# Fitting a nanobody to a bacterial GIY-YIG domain

An arginine, long and positively charged, sat on a strand of the target, a bacterial GIY-YIG domain-containing protein. It shared the site with hydrophobic strand residues and with helices bearing glutamates.

Target sequence: MCSNWSVYLIRTAQGALYCGITTDVERRFQEHQQGGRKAAKALRGRTPLQLVFTHAGISRLQALQLEYRIKQLSKSQKEALVTGSLRAAQLLPGDKCSG

Starting nanobody (VHH): EVQLVESGGGLVQPGGSLRLSCAASGRTSNVVAMAWYRQAPGKGRELVAGITTGRYIIYADSVKGRFTISRDNAKNTLYLQMNSLRPEDTAVYYCVAKTVTLSSSSSSGLENTFYWGQGTLVTVSS

The predicted pose of the binder on its target:
Amino acid sequence: MCSNWSVYLIRTAQGALYCGITTDVERRFQEHQQGGRKAAKALRGRTPLQLVFTHAGISRLQALQLEYRIKQLSKSQKEALVTGSLRAAQLLPGDKCSG
Amino acid sequence: EVQLVESGGGLVQPGGSLRLSCAASGRTSNVVAMAWYRQAPGKGRELVAGITTGRYIIYADSVKGRFTISRDNAKNTLYLQMNSLRPEDTAVYYCVAKTVTLSSSSSSGLENTFYWGQGTLVTVSS
Repeated sequence: MCSNWSVYLIRTAQGALYCGITTDVERRFQEHQQGGRKAAKALRGRTPLQLVFTHAGISRLQALQLEYRIKQLSKSQKEALVTGSLRAAQLLPGDKCSG
Repeated sequence: EVQLVESGGGLVQPGGSLRLSCAASGRTSNVVAMAWYRQAPGKGRELVAGITTGRYIIYADSVKGRFTISRDNAKNTLYLQMNSLRPEDTAVYYCVAKTVTLSSSSSSGLENTFYWGQGTLVTVSS
């Protein structure tokens, strides 16, 4: 089993981008939206939130690697993920799971 | 679903201007970015300009300073103001919208979905 993880980006009301990983994007986004103790501290007080990017079907290791690489990107490069002009697969060395 | 209808193309002389419009309808609340792409005869599609809901704008180097992208959220309409047009700007221009949804059903709610308009032809010629 290679792949039940996802990397995602959330845009805050202030326009900032937050990067996270999860096995269930819908559940995790709702936790952030609700703003309780399960929400990331960086997102509290930043609603409304918008999910603006997902990359699903990856391993836990790949998700961690992508999260690390995405957090190092410039603002313009993160926005390129949102528009689709930069693809998450381009941030990893070859993926042996094909999918 | 999102439907996109482009308008504003036509024939214009070099140095002229055109304003393209793209009316979006349907489930537009899921749109996270919009863009203009163009395809010249015999060439692939290339990005011209893009805009995100976070107010971030990108332009291809070939159009910077001449083209301006904007979006009217109230009308769900994307615009491209094209000034100082050149013959090499001749192409079919396409409006594109990217959506992200949370549905986990058989839809690809965990994937990005792109919708394309029909295209509008811009011809820049003497």

That arginine was Arg11, with both chains numbered sequentially rather than by an antibody scheme. Every structure and outcome here came from computing and comparing models of the complex, with nothing measured. Each mutant was made from the best design so far, and its mutations were carried forward only where stated.

## CDR3 and CDR2 across the helices and strands

The first mutation, L110Y, replaced a leucine in the binder's CDR3 loop that rested against target Val25. For this mutant, the predicted affinity improved, and L110Y was carried forward. Tyr110 kept that contact and reached target Glu26 and Leu51, while binder Lys98 gained a hydrogen bond to the backbone of target Val52. The larger ring probably helped by spanning helix and strand.

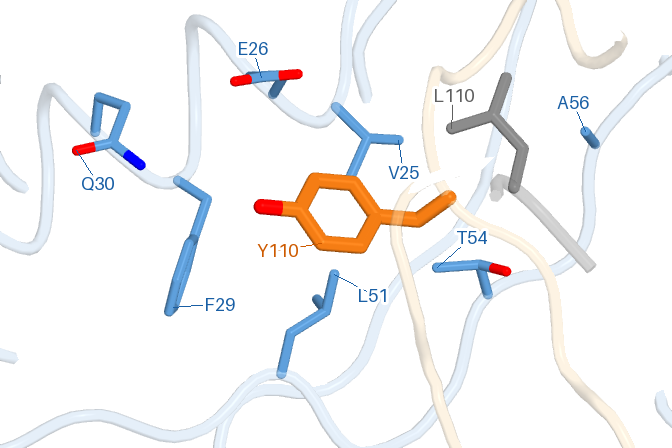
L110Y near target Val25, Glu26 and Leu51, with the old side chain gray, the new one orange and target residues blue. Dashes in these pictures mark polar contacts in a single prediction; the text counts only contacts that most of the models share.

Next came Y56R, at a CDR2 tyrosine lying against target Ser76 and Glu79. The result was a far looser predicted binder than the best design so far. Arg56 still touched Glu79 but sat close to the target's Arg11 and Lys75, so repulsion between positive charges was a likely cause.

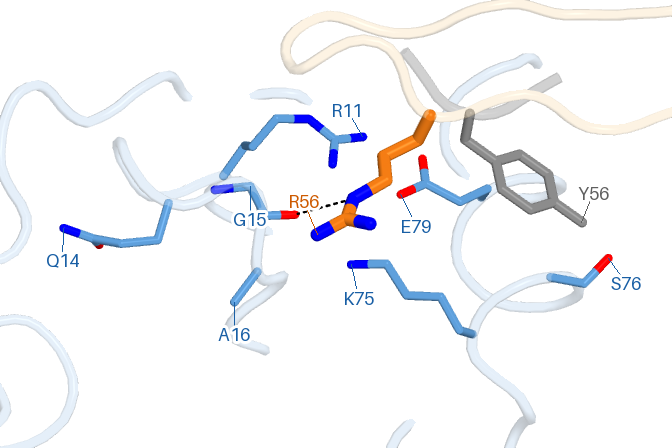
Y56R with target Arg11, Lys75, Ser76 and Glu79.

Binder Asn112, in CDR3, hydrogen-bonded to the backbone of target Thr54. When N112Q was introduced, modelled binding stayed about level. Glutamine preserved that bond, added one to the Thr54 side chain and leaned on target Phe53 and Thr54. The extra contacts brought no evident benefit, and asparagine stayed.

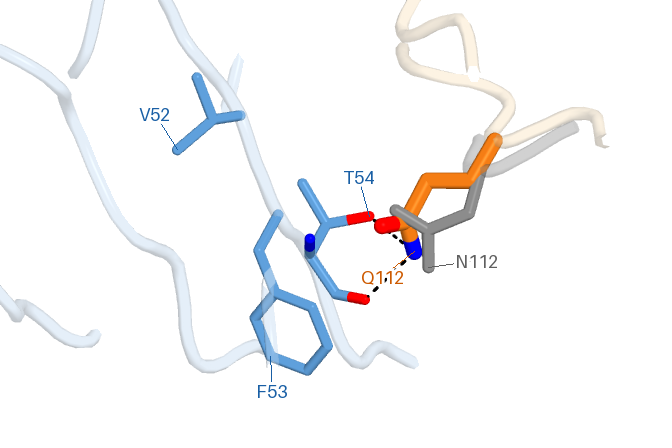
N112Q beside target Val52, Phe53 and Thr54.

T52Y/E111R changed CDR2's Thr52, which hydrogen-bonded to target Arg11 and touched Val82, and CDR3's Glu111, which only grazed target Thr54. For this pair, the predicted affinity fell sharply. The binder could not be placed reliably, leaving no contacts to interpret. A bulky ring at position 52 may have crowded the interface, but neither mutation was tested alone.

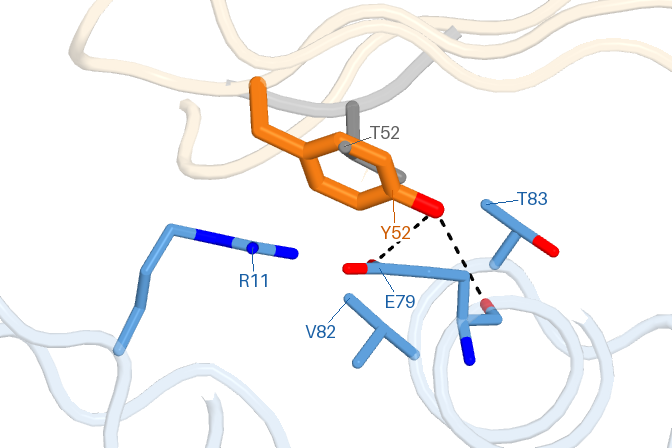
T52Y among target Arg11, Glu79, Val82 and Thr83.

T53S/V100L altered binder Thr53, a hydrogen-bond partner of target Gln50, and binder Val100, seated on target Leu51 and Val52. This mutant was predicted to bind more loosely. Ser53 bonded to both Gln50 and Arg11, and Leu100 extended to target Phe53, but binder Lys98 lost its bond to the Val52 backbone. The longer leucine may have disturbed the fit, although serine could also have contributed.

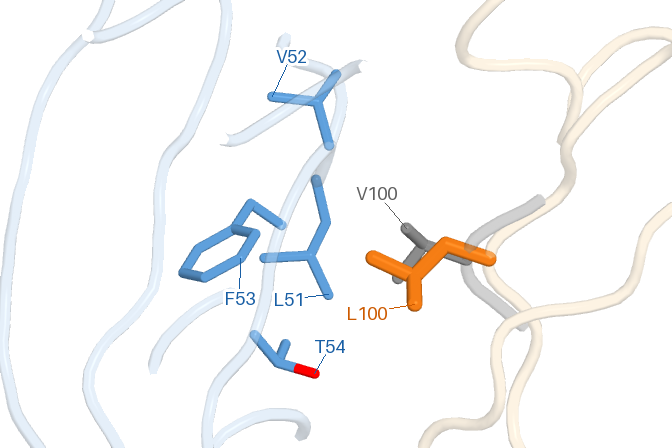
V100L against the target strand from Leu51 to Thr54.

In CDR3, Leu102 lay against target Glu26, which Ser108 only brushed. Introducing L102R/S108K gave tighter predicted binding, and both mutations were kept. Arg102 formed a salt bridge with Glu26, while Lys108 met target Asp24 and made a backbone-to-backbone hydrogen bond with target Val25. Positive side chains plausibly suited this acidic patch, though the credit belonged to the pair.

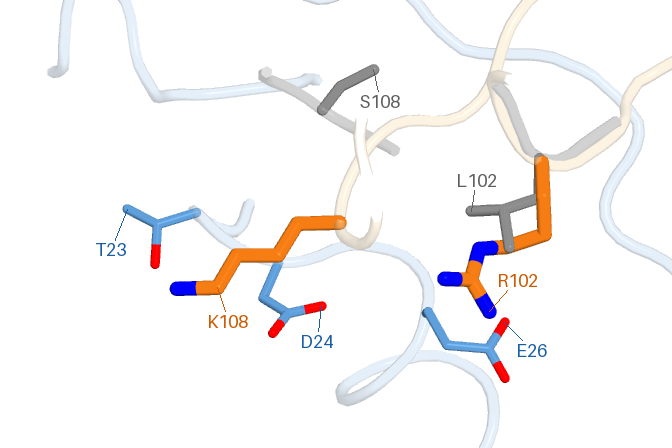
L102R/S108K near target Thr23, Asp24 and Glu26, with the old binder laid onto the new pose.

T52I removed the hydroxyl from binder Thr52, which hydrogen-bonded to target Arg11. For this mutant, the computed affinity declined steeply. Ile52 settled against target Glu79 and Thr83, and although binder Thr53 picked up a backbone bond to Arg11, binder Lys98 lost its bond to target Leu81. Threonine and isoleucine both branch near the backbone, so the loss probably reflected missing polarity, extra size or both.

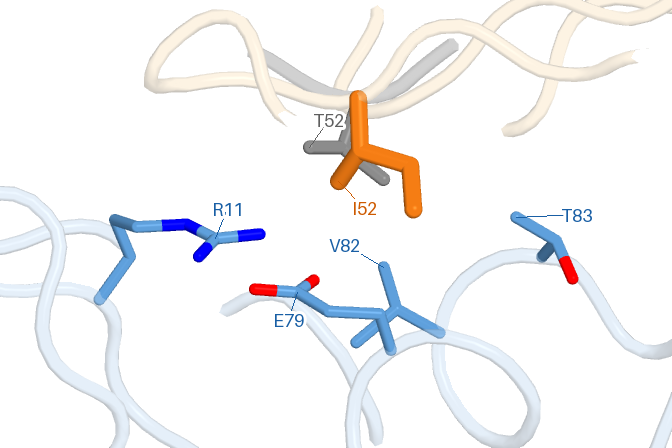
T52I with target Arg11, Glu79, Val82 and Thr83.

## Around the target strand from Gln50 to Ala56

G109A added a methyl group to a CDR3 glycine that had no consistent contact with the target. The result was a tighter predicted binder, which became the best design so far. Ala109 only skimmed target Ala56, so contacts did not explain the gain. Alanine allows fewer backbone shapes than glycine and may have steadied the loop.

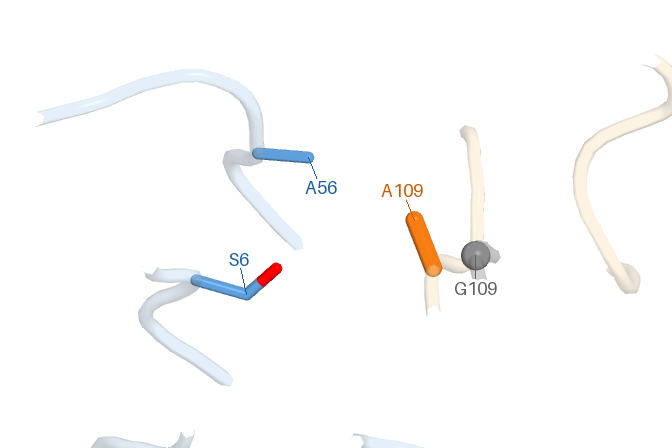
G109A with target Ser6 and Ala56.

Binder Lys98 hydrogen-bonded to the target backbone at Val52, Leu81 and Val82, and binder Asn112 did so at Thr54. With K98W/N112Y introduced, predicted binding was far looser. No trustworthy arrangement of the complex emerged. Large aromatic groups probably could not reproduce those polar links, though their separate effects remained unknown.

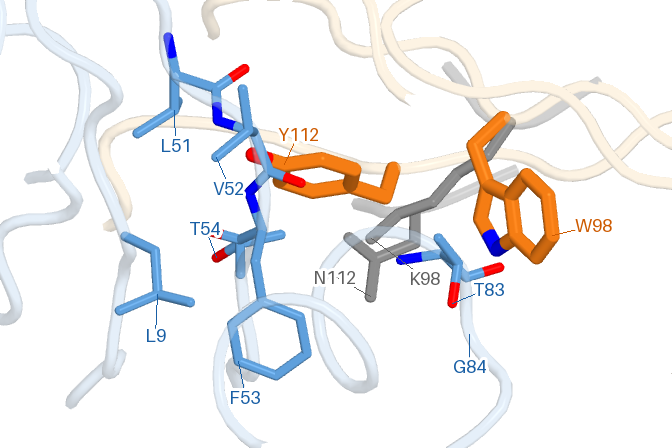
K98W/N112Y laid onto the earlier design's pose, near target Val52, Thr54, Thr83 and Gly84.

V32I enlarged a CDR1 valine that touched target Val52. For this mutant, the predicted affinity declined. Ile32 reached target Gln50 as well, but its neighbour Ala33 lost contact with target Val82 and Thr83. Even one added carbon may have nudged the loop away from that helix.

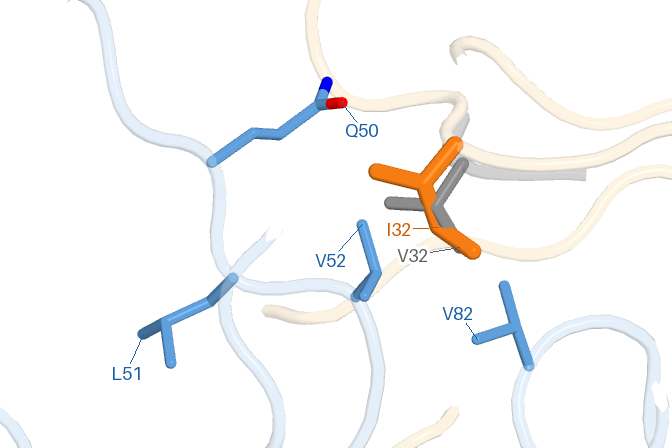
V32I beside target Gln50, Val52 and Val82.

T52I/T53R replaced the CDR2 threonines that hydrogen-bonded to target Arg11 and Gln50, respectively. The mutant was a much weaker predicted binder, and its position on the target was uncertain. T52I had already been costly alone and might have accounted for the loss. Arginine at position 53 evidently did not rescue it.

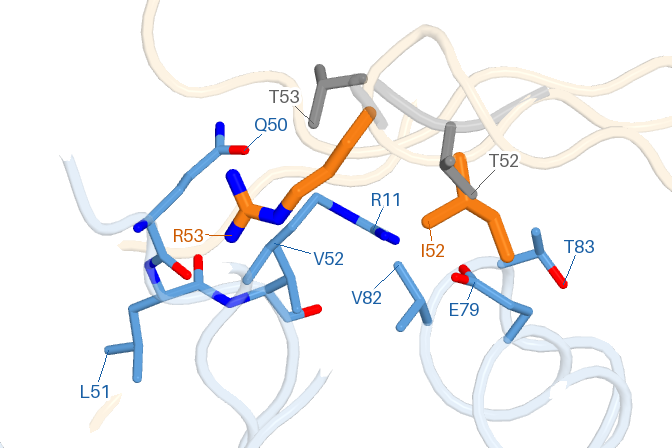
T52I/T53R laid onto the earlier design's pose, near target Arg11, Gln50, Glu79 and Val82.

Binder Val100 sat on target Leu51 and Val52, while binder Asn112 touched target Thr54 and bonded to its backbone. Introducing V100L/N112Q loosened modelled binding. Both new side chains contacted target Phe53 and Thr54, and the backbone bond survived, so the contacts offered no clear cause. Because N112Q alone had been neutral in an earlier design, leucine was the likelier burden.

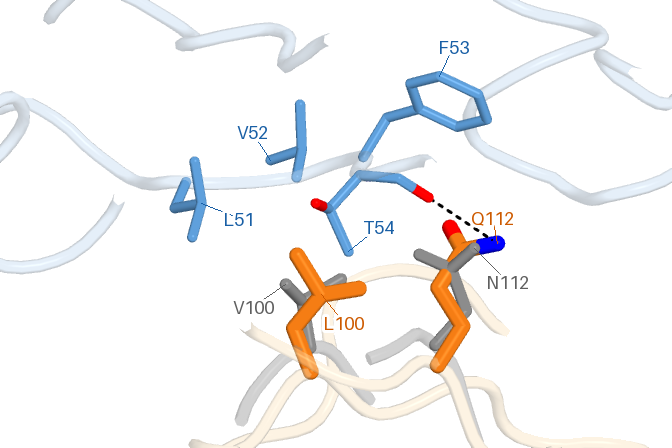
V100L/N112Q along target Leu51, Val52, Phe53 and Thr54.

T53N/R102F changed the binder threonine bonded to target Gln50 and the binder arginine paired with target Glu26. For this mutant, the predicted affinity dropped greatly. Asn53 bonded to both Gln50 and Arg11, whereas Phe102 touched Glu26 without a salt bridge, and binder Lys108 lost its hold on target Asp24 and Val25. A weakened grip on the acidic patch seemed likely, though Asn53 could have shared the blame.

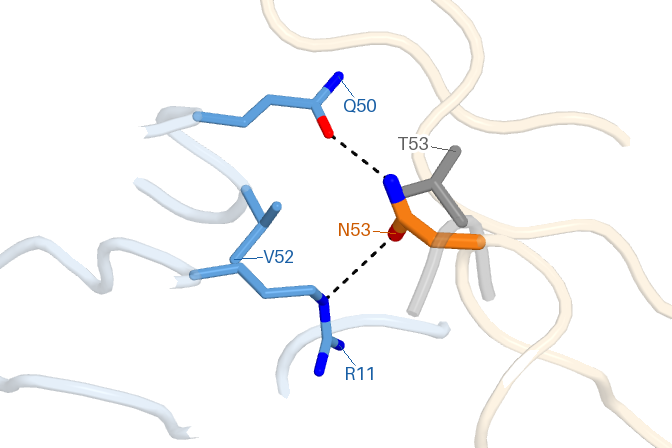
T53N with target Arg11, Gln50 and Val52.

A33V/V100L enlarged CDR1's Ala33, which lay against target Val82 and Thr83, together with binder Val100 on target Leu51 and Val52. The outcome was a looser predicted binder. Val33 kept the same partners and Leu100 added target Phe53 and Thr54, but binder Lys98 lost its bond to Leu81 and its packing against Val82. Every mutant containing V100L had declined, suggesting limited room there, although it was never tested alone.

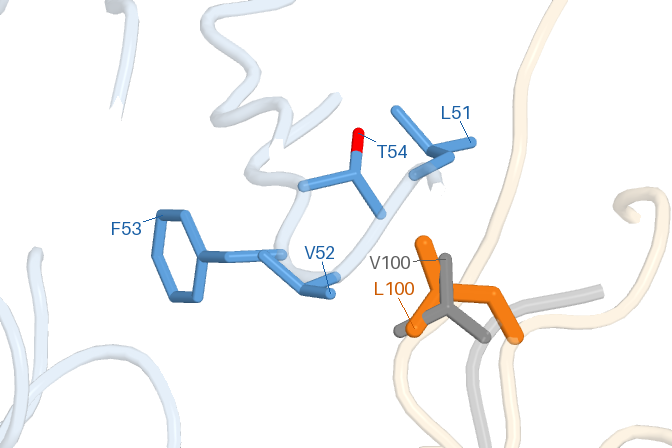
V100L with target Leu51, Val52, Phe53 and Thr54.

## Between the acidic patch and the strand

Binder Thr53 bonded to target Gln50, while binder Tyr110 covered target Val25, Glu26, Leu51 and Thr54 and hydrogen-bonded to Glu26. When T53P/Y110R was introduced, predicted binding weakened. Arg110 made a salt bridge with Glu26 but left Val25. Pro53 scarcely reached Gln50 or Arg11, and binder Thr52 lost its Arg11 bond. The new charge pair apparently could not offset those losses.

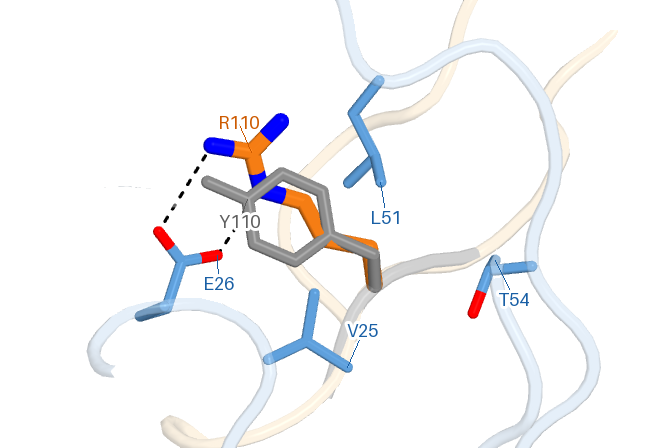
Y110R among target Val25, Glu26, Leu51 and Thr54.

S107P replaced a CDR3 serine in only glancing contact with target Glu26. For this mutant, the computed affinity held steady, and serine was retained. Proline made equally little contact, suggesting that this position contributed little to the interface.

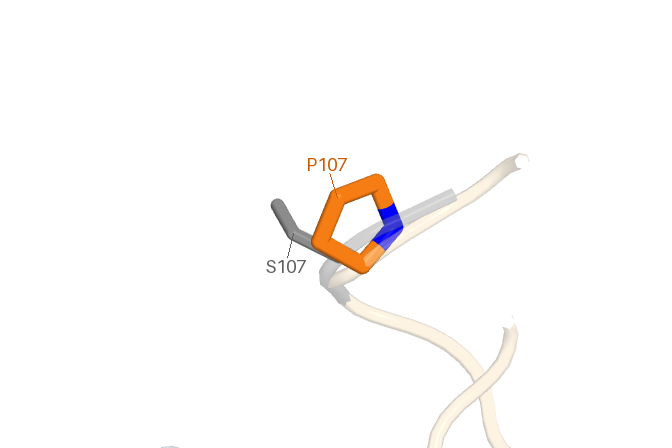
S107P, with no target residue close enough to be drawn.

N112F exchanged the binder asparagine that touched target Thr54 and bonded to its backbone. The mutant was predicted to bind far more loosely than the best design so far. Phe112 spread along the target strand from Leu51 to Thr54, but the hydrogen bond was gone, and binder Lys98 lost its bond to target Leu81. Broader packing seemed a poor substitute for the bond that both asparagine and glutamine had supplied.

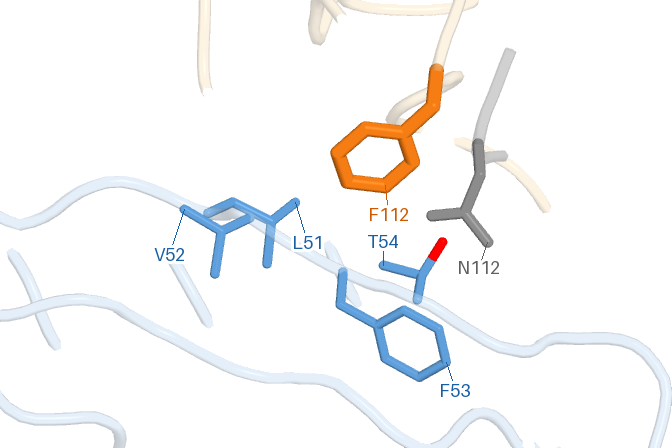
N112F against target Leu51, Val52, Phe53 and Thr54.

CDR2's Gly54 lay at the edge of target Arg11, and binder Val100 rested on target Leu51 and Val52. Introducing G54Y/V100Y gave much looser predicted binding, with no dependable model of the complex. Either ring might have been too large, and crowding at position 100 would have been consistent with the leucine mutants.

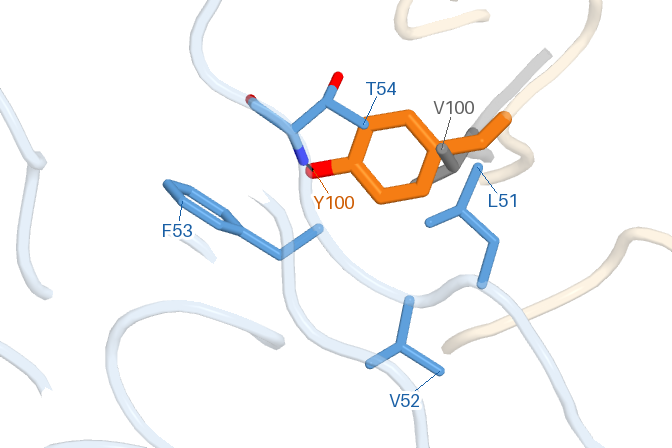
V100Y with the target strand from Leu51 to Thr54.

R102L/K108S restored the starting residues where binder Arg102 paired with target Glu26 and binder Lys108 engaged target Asp24 and Val25. For this mutant, the predicted affinity declined. Leu102 still touched Glu26 but could form no salt bridge, and Ser108 had no lasting contact. This supported the earlier inference that the basic pair suited the acidic patch.

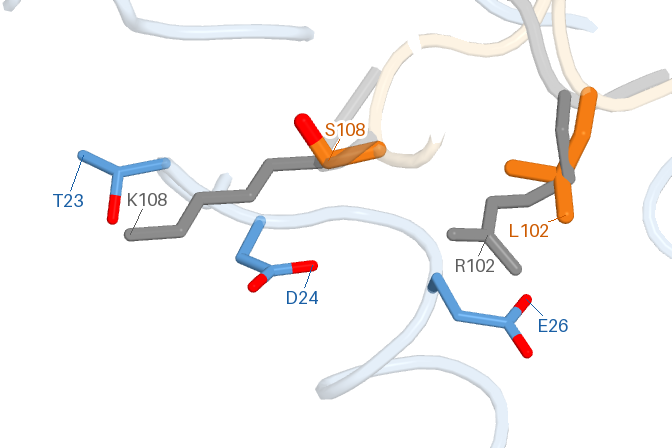
R102L/K108S near target Thr23, Asp24 and Glu26.

## The whole interface

The best design overall carried L102R/S108K/G109A/L110Y, all in CDR3. It was predicted to bind far better than the starting nanobody, and its interface was modelled with confidence.

Final sequence: EVQLVESGGGLVQPGGSLRLSCAASGRTSNVVAMAWYRQAPGKGRELVAGITTGRYIIYADSVKGRFTISRDNAKNTLYLQMNSLRPEDTAVYYCVAKTVTRSSSSSKAYENTFYWGQGTLVTVSS

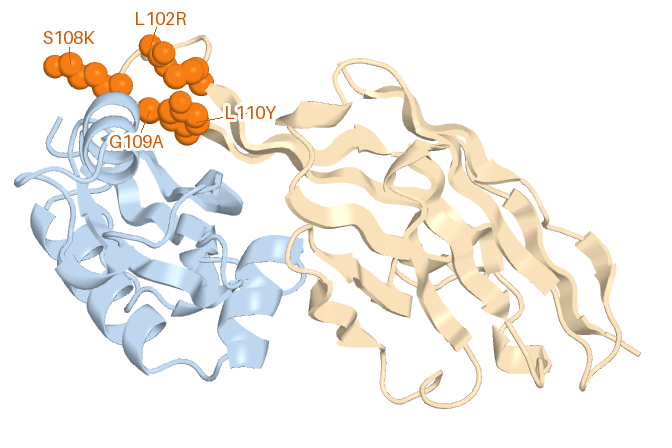
The final complex, with the target pale blue, the binder pale orange and the side chains that differ from the start as orange spheres.

The predictions favored a binder that met the target's Asp24 and Glu26 with positive charge, supplied by Arg102 and Lys108 together. They also favored an aromatic Tyr110 spanning target Val25 and Leu51, with alanine rather than glycine just before it. The polar framework of the interface came from binder Thr52 and Thr53 facing target Arg11 and Gln50, and from binder Lys98 and an amide at position 112 bonding to the target backbone. Compact hydrophobic side chains at binder positions 32, 33 and 100 suited the surface formed by target Leu51, Val52, Val82 and Thr83, and binder Tyr56 lay along the helix bearing Glu79.

The predictions disfavored enlarging those compact residues, trading the hydrogen-bonding ones for hydrophobic or aromatic bulk, and placing a positive charge at position 56, near target Arg11 and Lys75. Added contacts tended to help only when the existing hydrogen bonds and close packing survived.